Nanobody variants against an Actinomycetota deaminase

An arginine on a loop of this Actinomycetota deaminase marks the site, where it meets the nanobody's CDR3 beside an alanine-rich helix. All structures and binding effects described here come from a prediction model, not from experiments.

Target sequence: MTDTPKPVGPYTPIMRVGDFLLTSGQVGIAEGALVEGGLEGQLTQALANLRSVLGSEGASLDDVVKTTVFLVDMDDYAAMNAIYCEAFGDHRPARSAVAVAALPLGARVEIEAIAHTG

Starting nanobody: EVQLVESGGGLVKPGGSLRLSCAASGFTISDNEMAWFRQAPGKEREFVSAILPDGSTGYVDSVKGRFTISRDNAKNSLYLQMNSLRAEDTAVYYCAADVEDPEEGYSRYYWGQGTLVTVSS

Modelled complex:
Amino acid sequence: MTDTPKPVGPYTPIMRVGDFLLTSGQVGIAEGALVEGGLEGQLTQALANLRSVLGSEGASLDDVVKTTVFLVDMDDYAAMNAIYCEAFGDHRPARSAVAVAALPLGARVEIEAIAHTG
Amino acid sequence: EVQLVESGGGLVKPGGSLRLSCAASGFTISDNEMAWFRQAPGKEREFVSAILPDGSTGYVDSVKGRFTISRDNAKNSLYLQMNSLRAEDTAVYYCAADVEDPEEGYSRYYWGQGTLVTVSS
């Protein structure tokens, strides 16, 4: 059993509301720091953190119905797509992908999810 | 049937160059996102490069300036030009595609079998 990442601020990593699970945004943090490897390393770790957070409520990426991906640079969009698609396989949640001015800890990418367990 | 077949891997000295090819069948590569991934021995598969239908590209930071992704729509083939190769580039390289299934209405992610690149003195 993999431990759920600890929140680094005043929020809950995941909330259950009826049959839905809502995650906080995940960045590529391991052991309290952003991982190396730029966009690829960070998104790979953010997806691992998302799996762990969902797993704490008995869910997996296959249960995800909506994602929101935050990028600080849309030049990363093609790389984000490829890494995202590898992680979700044949599963295709509804998705928003947007550019933002900045992300916590200077991250290049953040992902949050809504899952449905019913 | 969607198929992706990689070729062009081999043994090369540090600083050398190789060009990988991926022949695609069962779909049109120009309509779909295409990507290269690699997996070094004992490591998880990692993203290398992608190209979108509009021609925009992305690269992992460690290969920027050394690797170039491209495609030839007439041959329905994807390429990865790898220059200034380093020992850490040693891996099995995989072609990948996100292809819409016209009968299902969903896309699926397809993988080739891989081609081995070894960078060694």

Numbering runs sequentially along each chain, without an antibody scheme. The arginine is target R92, close to D90, and the helix presents residues from D75 to E86. Each candidate makes one change to the parent, the best design so far.

A50T, in CDR2, is predicted to bind more weakly. The parent's alanine rests against target A78, whereas with threonine the model finds no reliable binding pose. A branched side chain probably needs more room than the helix leaves.

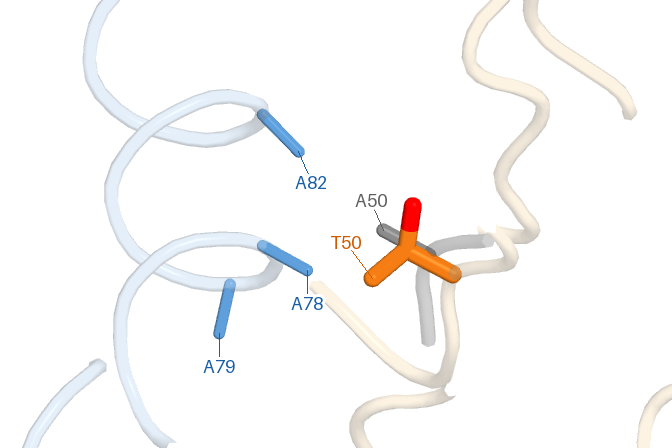
A50T near target A78, A79 and A82, with the old side chain in gray, the new one in orange and target residues in blue. Dashes in these pictures mark polar contacts in a single prediction; a bond that most other predictions lack is treated as absent in the text.

G58H, also in CDR2, ranks worse. Glycine only grazes target A78 and A79, and histidine leaves the nanobody's placement uncertain. A ring may be hard to fit where the backbone passes the helix.

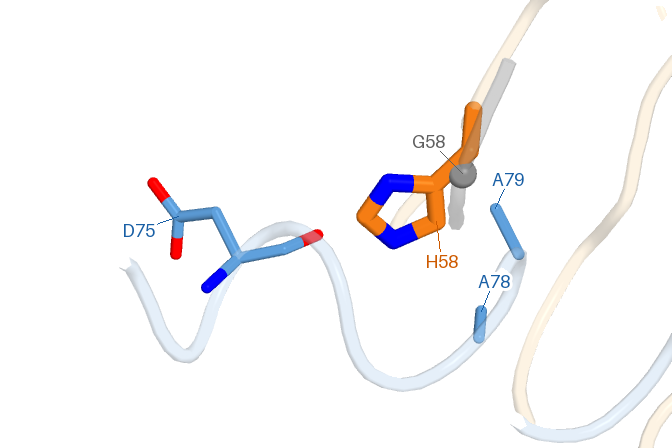
G58H beside target D75, A78 and A79.

Y106H, in CDR3, is predicted to boost binding and is carried forward. Tyrosine has no consistent contact with the target, while histidine lies against target R92. The smaller ring may settle more easily beside arginine's flat guanidinium group.

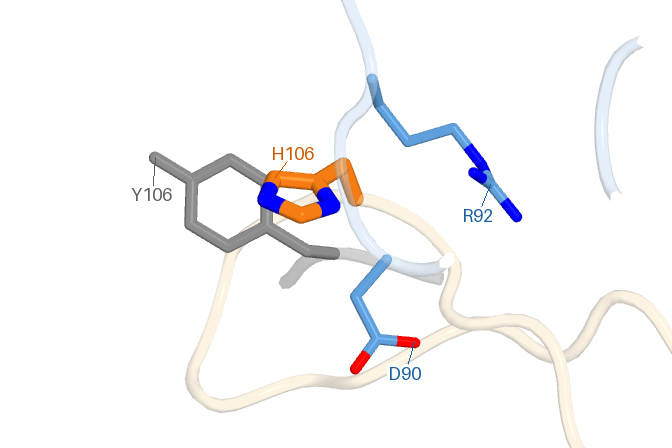
Y106H with target D90 and R92.

S107V, next along CDR3, is predicted to diminish binding. Serine hydrogen-bonds to target R92; valine merely touches it, and binder H106 loses its own contact with that arginine. The hydroxyl may hold R92 where the histidine can reach it.

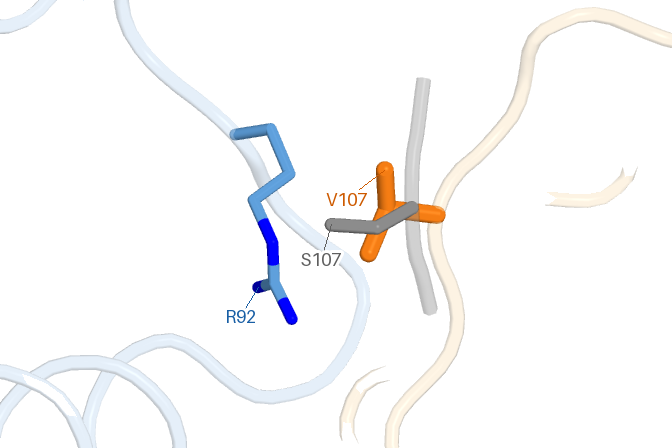
S107V beside target R92.

I29V, in CDR1, ranks better and joins Y106H in the parent. Neither side chain keeps in contact with the target, so the interface contacts do not explain the gain.

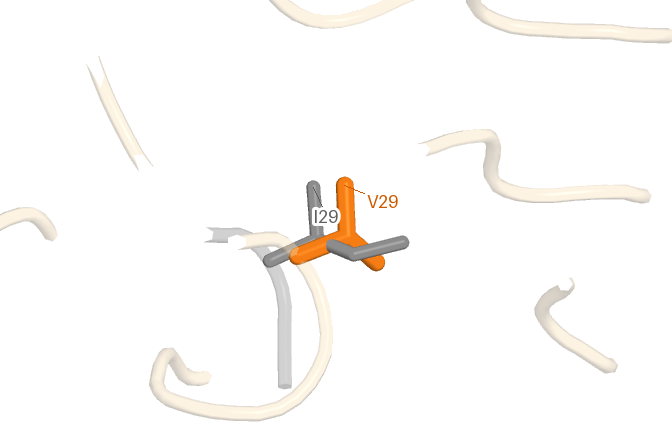
I29V, with no target residue near enough to draw.

S107Q is less likely to bind, by the model. In this parent, serine hydrogen-bonds to target R92 through both backbone and side chain. Glutamine touches R92 without those bonds, and binder H106 again loses contact with it. Polarity alone seems insufficient; serine's short reach probably matters too.

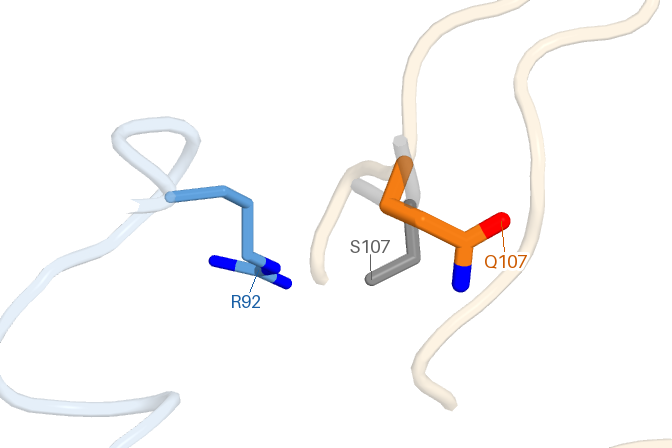
S107Q beside target R92.

T57R, in CDR2, ranks worse. Both residues only brush target D75 and A78, so the added positive charge gains no salt bridge with the aspartate. Elsewhere, the backbone of binder Y109 loses a hydrogen bond to target D90, though that need not be the cause.

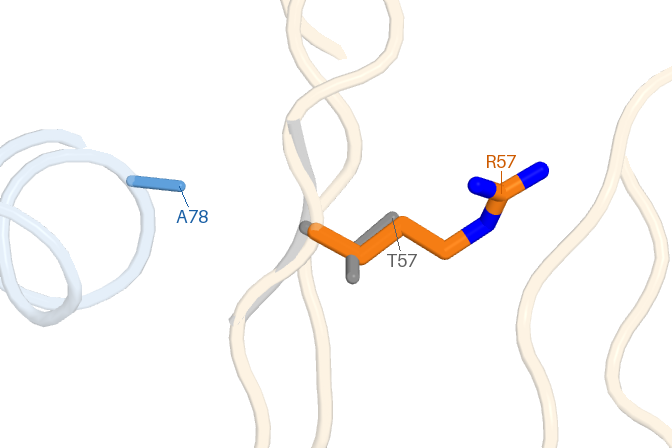
T57R near target A78.

L52Y, in CDR2, is predicted to bind far more weakly. Leucine sits against target Y77 and A78, while tyrosine yields no dependable model of the complex. Its long, rigid ring probably crowds this part of the helix.

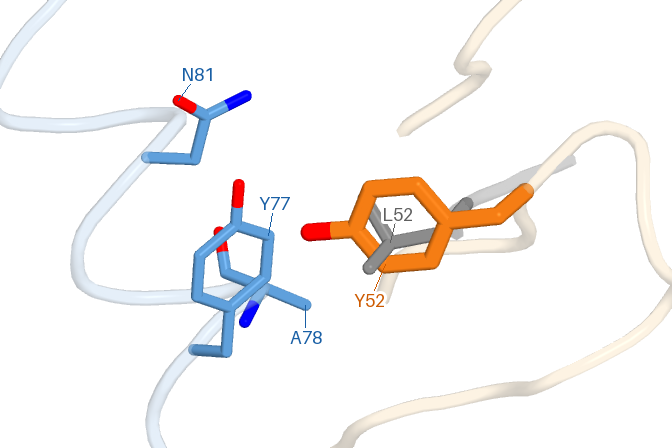
L52Y with target Y77, A78 and N81.

R108Y, in the binder's CDR3, ranks far worse. The parent's arginine lies against target D90 and forms a salt bridge with it; with tyrosine, the model cannot place the nanobody with confidence. Losing the charge pair is a plausible cause.

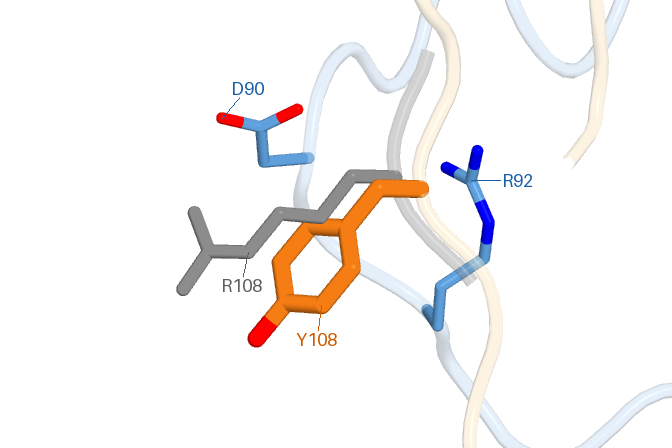
Binder R108Y near target D90 and R92.

T57M is predicted to diminish binding. Methionine, like threonine, barely reaches target D75 and A78, leaving the decline unexplained by contacts. Since arginine also fares worse, threonine's short, branched shape may suit the nanobody's own strand.

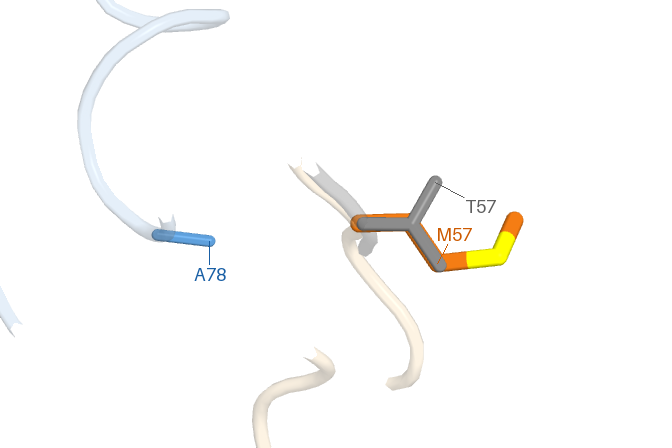
T57M near target A78.

Binder R108N is far less likely to bind, by the model. Asparagine still touches target D90 but cannot replace arginine's salt bridge. This suggests that a neutral polar contact is a poor substitute for a positive charge here.

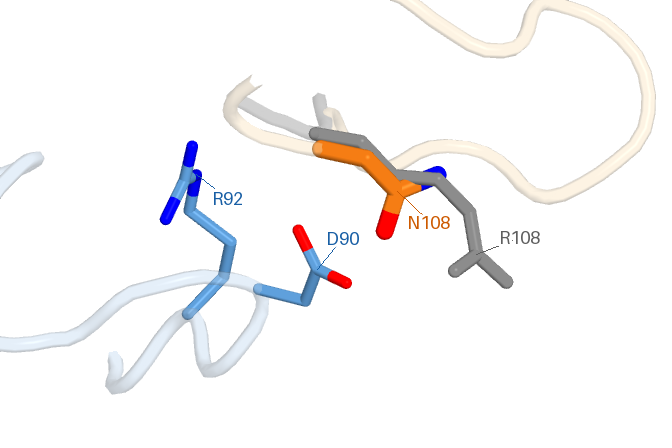
Binder R108N with target D90 and R92.

A50M ranks far worse. Alanine's contact with target A78 gives way to an uncertain pose. With threonine also unfavorable and the longer methionine more so, limited space is the likely explanation.

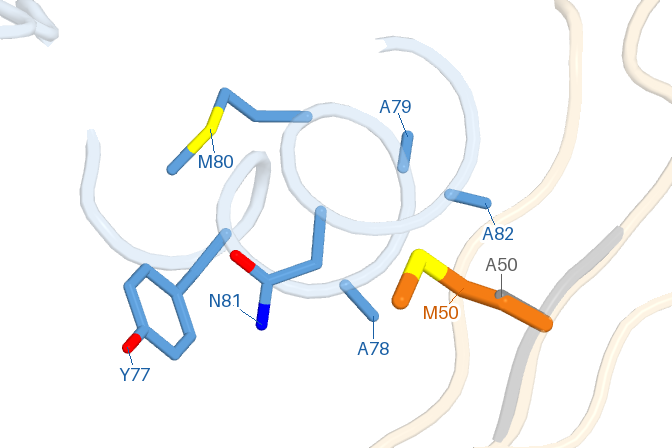
A50M laid onto the earlier design's pose, beside target residues Y77 through A82.

Binder R108E is predicted to bind far more weakly. Arginine pairs with target D90, whereas glutamate brings a like charge and gives no trustworthy pose. Repulsion may contribute, but the neutral replacements suggest that removing arginine is already costly.

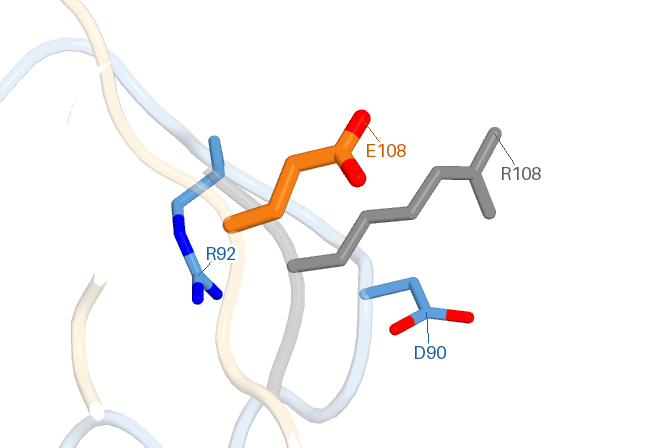
Binder R108E near target D90 and R92.

E33D, in CDR1, is predicted to bind more tightly and is kept in the parent. Glutamate both presses against target N81 and hydrogen-bonds to it; aspartate retains just the hydrogen bond. The shorter acid may make that bond with less crowding or less flexibility to give up.

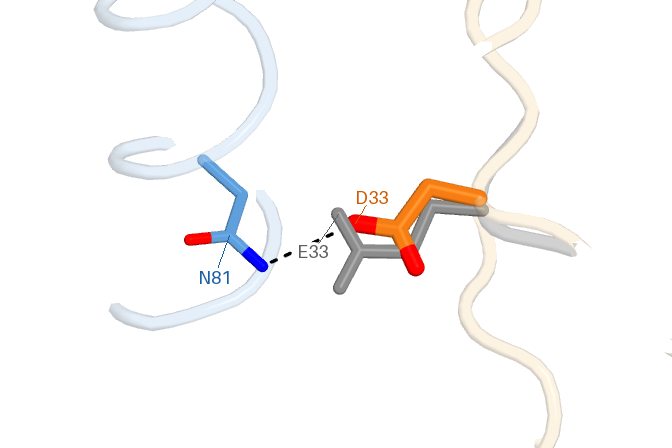
E33D beside target N81.

L52M ranks about the same, so the parent keeps leucine. Methionine preserves the contacts with target Y77 and A78. Set against the tyrosine result, this suggests that the patch accepts a medium-sized hydrophobic side chain that can adjust its shape.

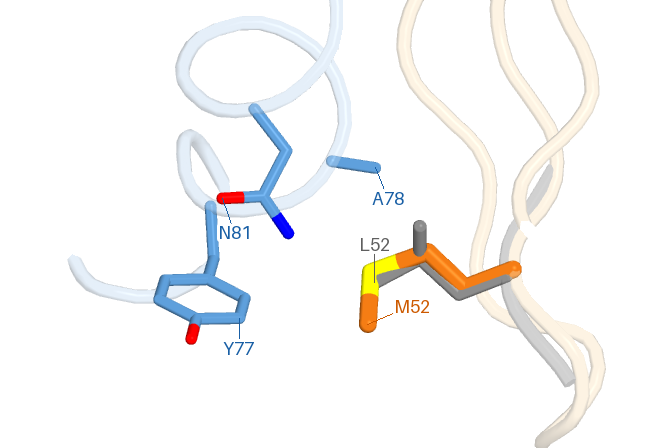
L52M with target Y77, A78 and N81.

Y109F, in CDR3, is predicted to diminish binding. Either ring rests on target C85 and E86. Only the hydroxyl is removed, which implies that it contributes, but the contacts do not show how.

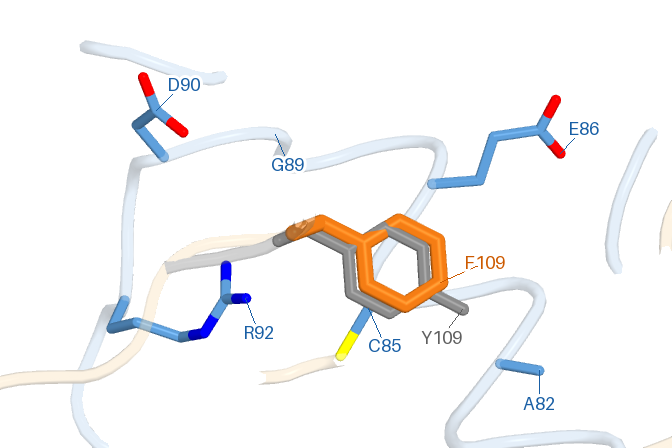
Y109F among target residues including C85, E86 and D90.

The best design combines I29V, E33D and Y106H. It ranks far better than the start, and the model is confident in its interface.

Final nanobody: EVQLVESGGGLVKPGGSLRLSCAASGFTVSDNDMAWFRQAPGKEREFVSAILPDGSTGYVDSVKGRFTISRDNAKNSLYLQMNSLRAEDTAVYYCAADVEDPEEGHSRYYWGQGTLVTVSS

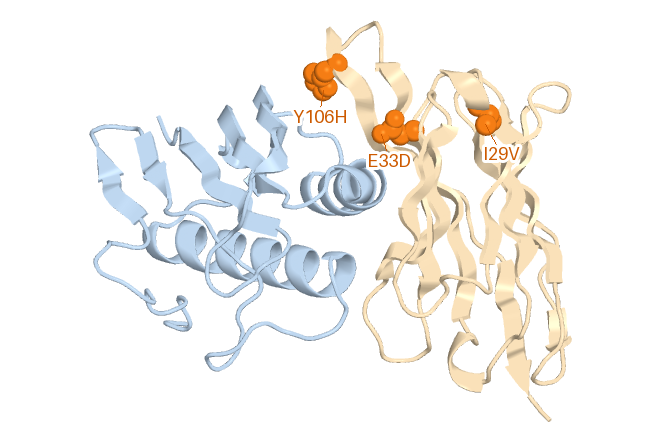
The final complex, with the target in pale blue, the binder in pale orange and the side chains changed by I29V, E33D and Y106H as orange spheres.

At the target's loop, the predictions favor complementary charges and closely fitted polar groups. Binder R108 forms a salt bridge with target D90, and aromatic, neutral polar and acidic replacements all rank far worse. Target R92 takes a salt bridge from binder D98, a hydrogen bond from S107 and contact from the H106 ring. Valine and glutamine at 107 are both disfavored.

Along the helix, the predictions favor small binder residues at A50 and G58, leucine or methionine at 52, a short acid at 33 for target N81, and tyrosine at 109 against target C85 and E86. Binder V29 and T57 are also preferred, despite little or no target contact.

The framework contributes too, although no candidate tests it. Binder F37, F47 and W111 cover the helix, binder R45 pairs with target E86, and binder D61 pairs with the target's own R108. Like charges remain between binder E46 and target E40, and between binder K64 and target R108, at an unknown cost. By the model, the changes most worth avoiding are added bulk at binder position 50, a large ring at 52 and loss of the arginine at 108.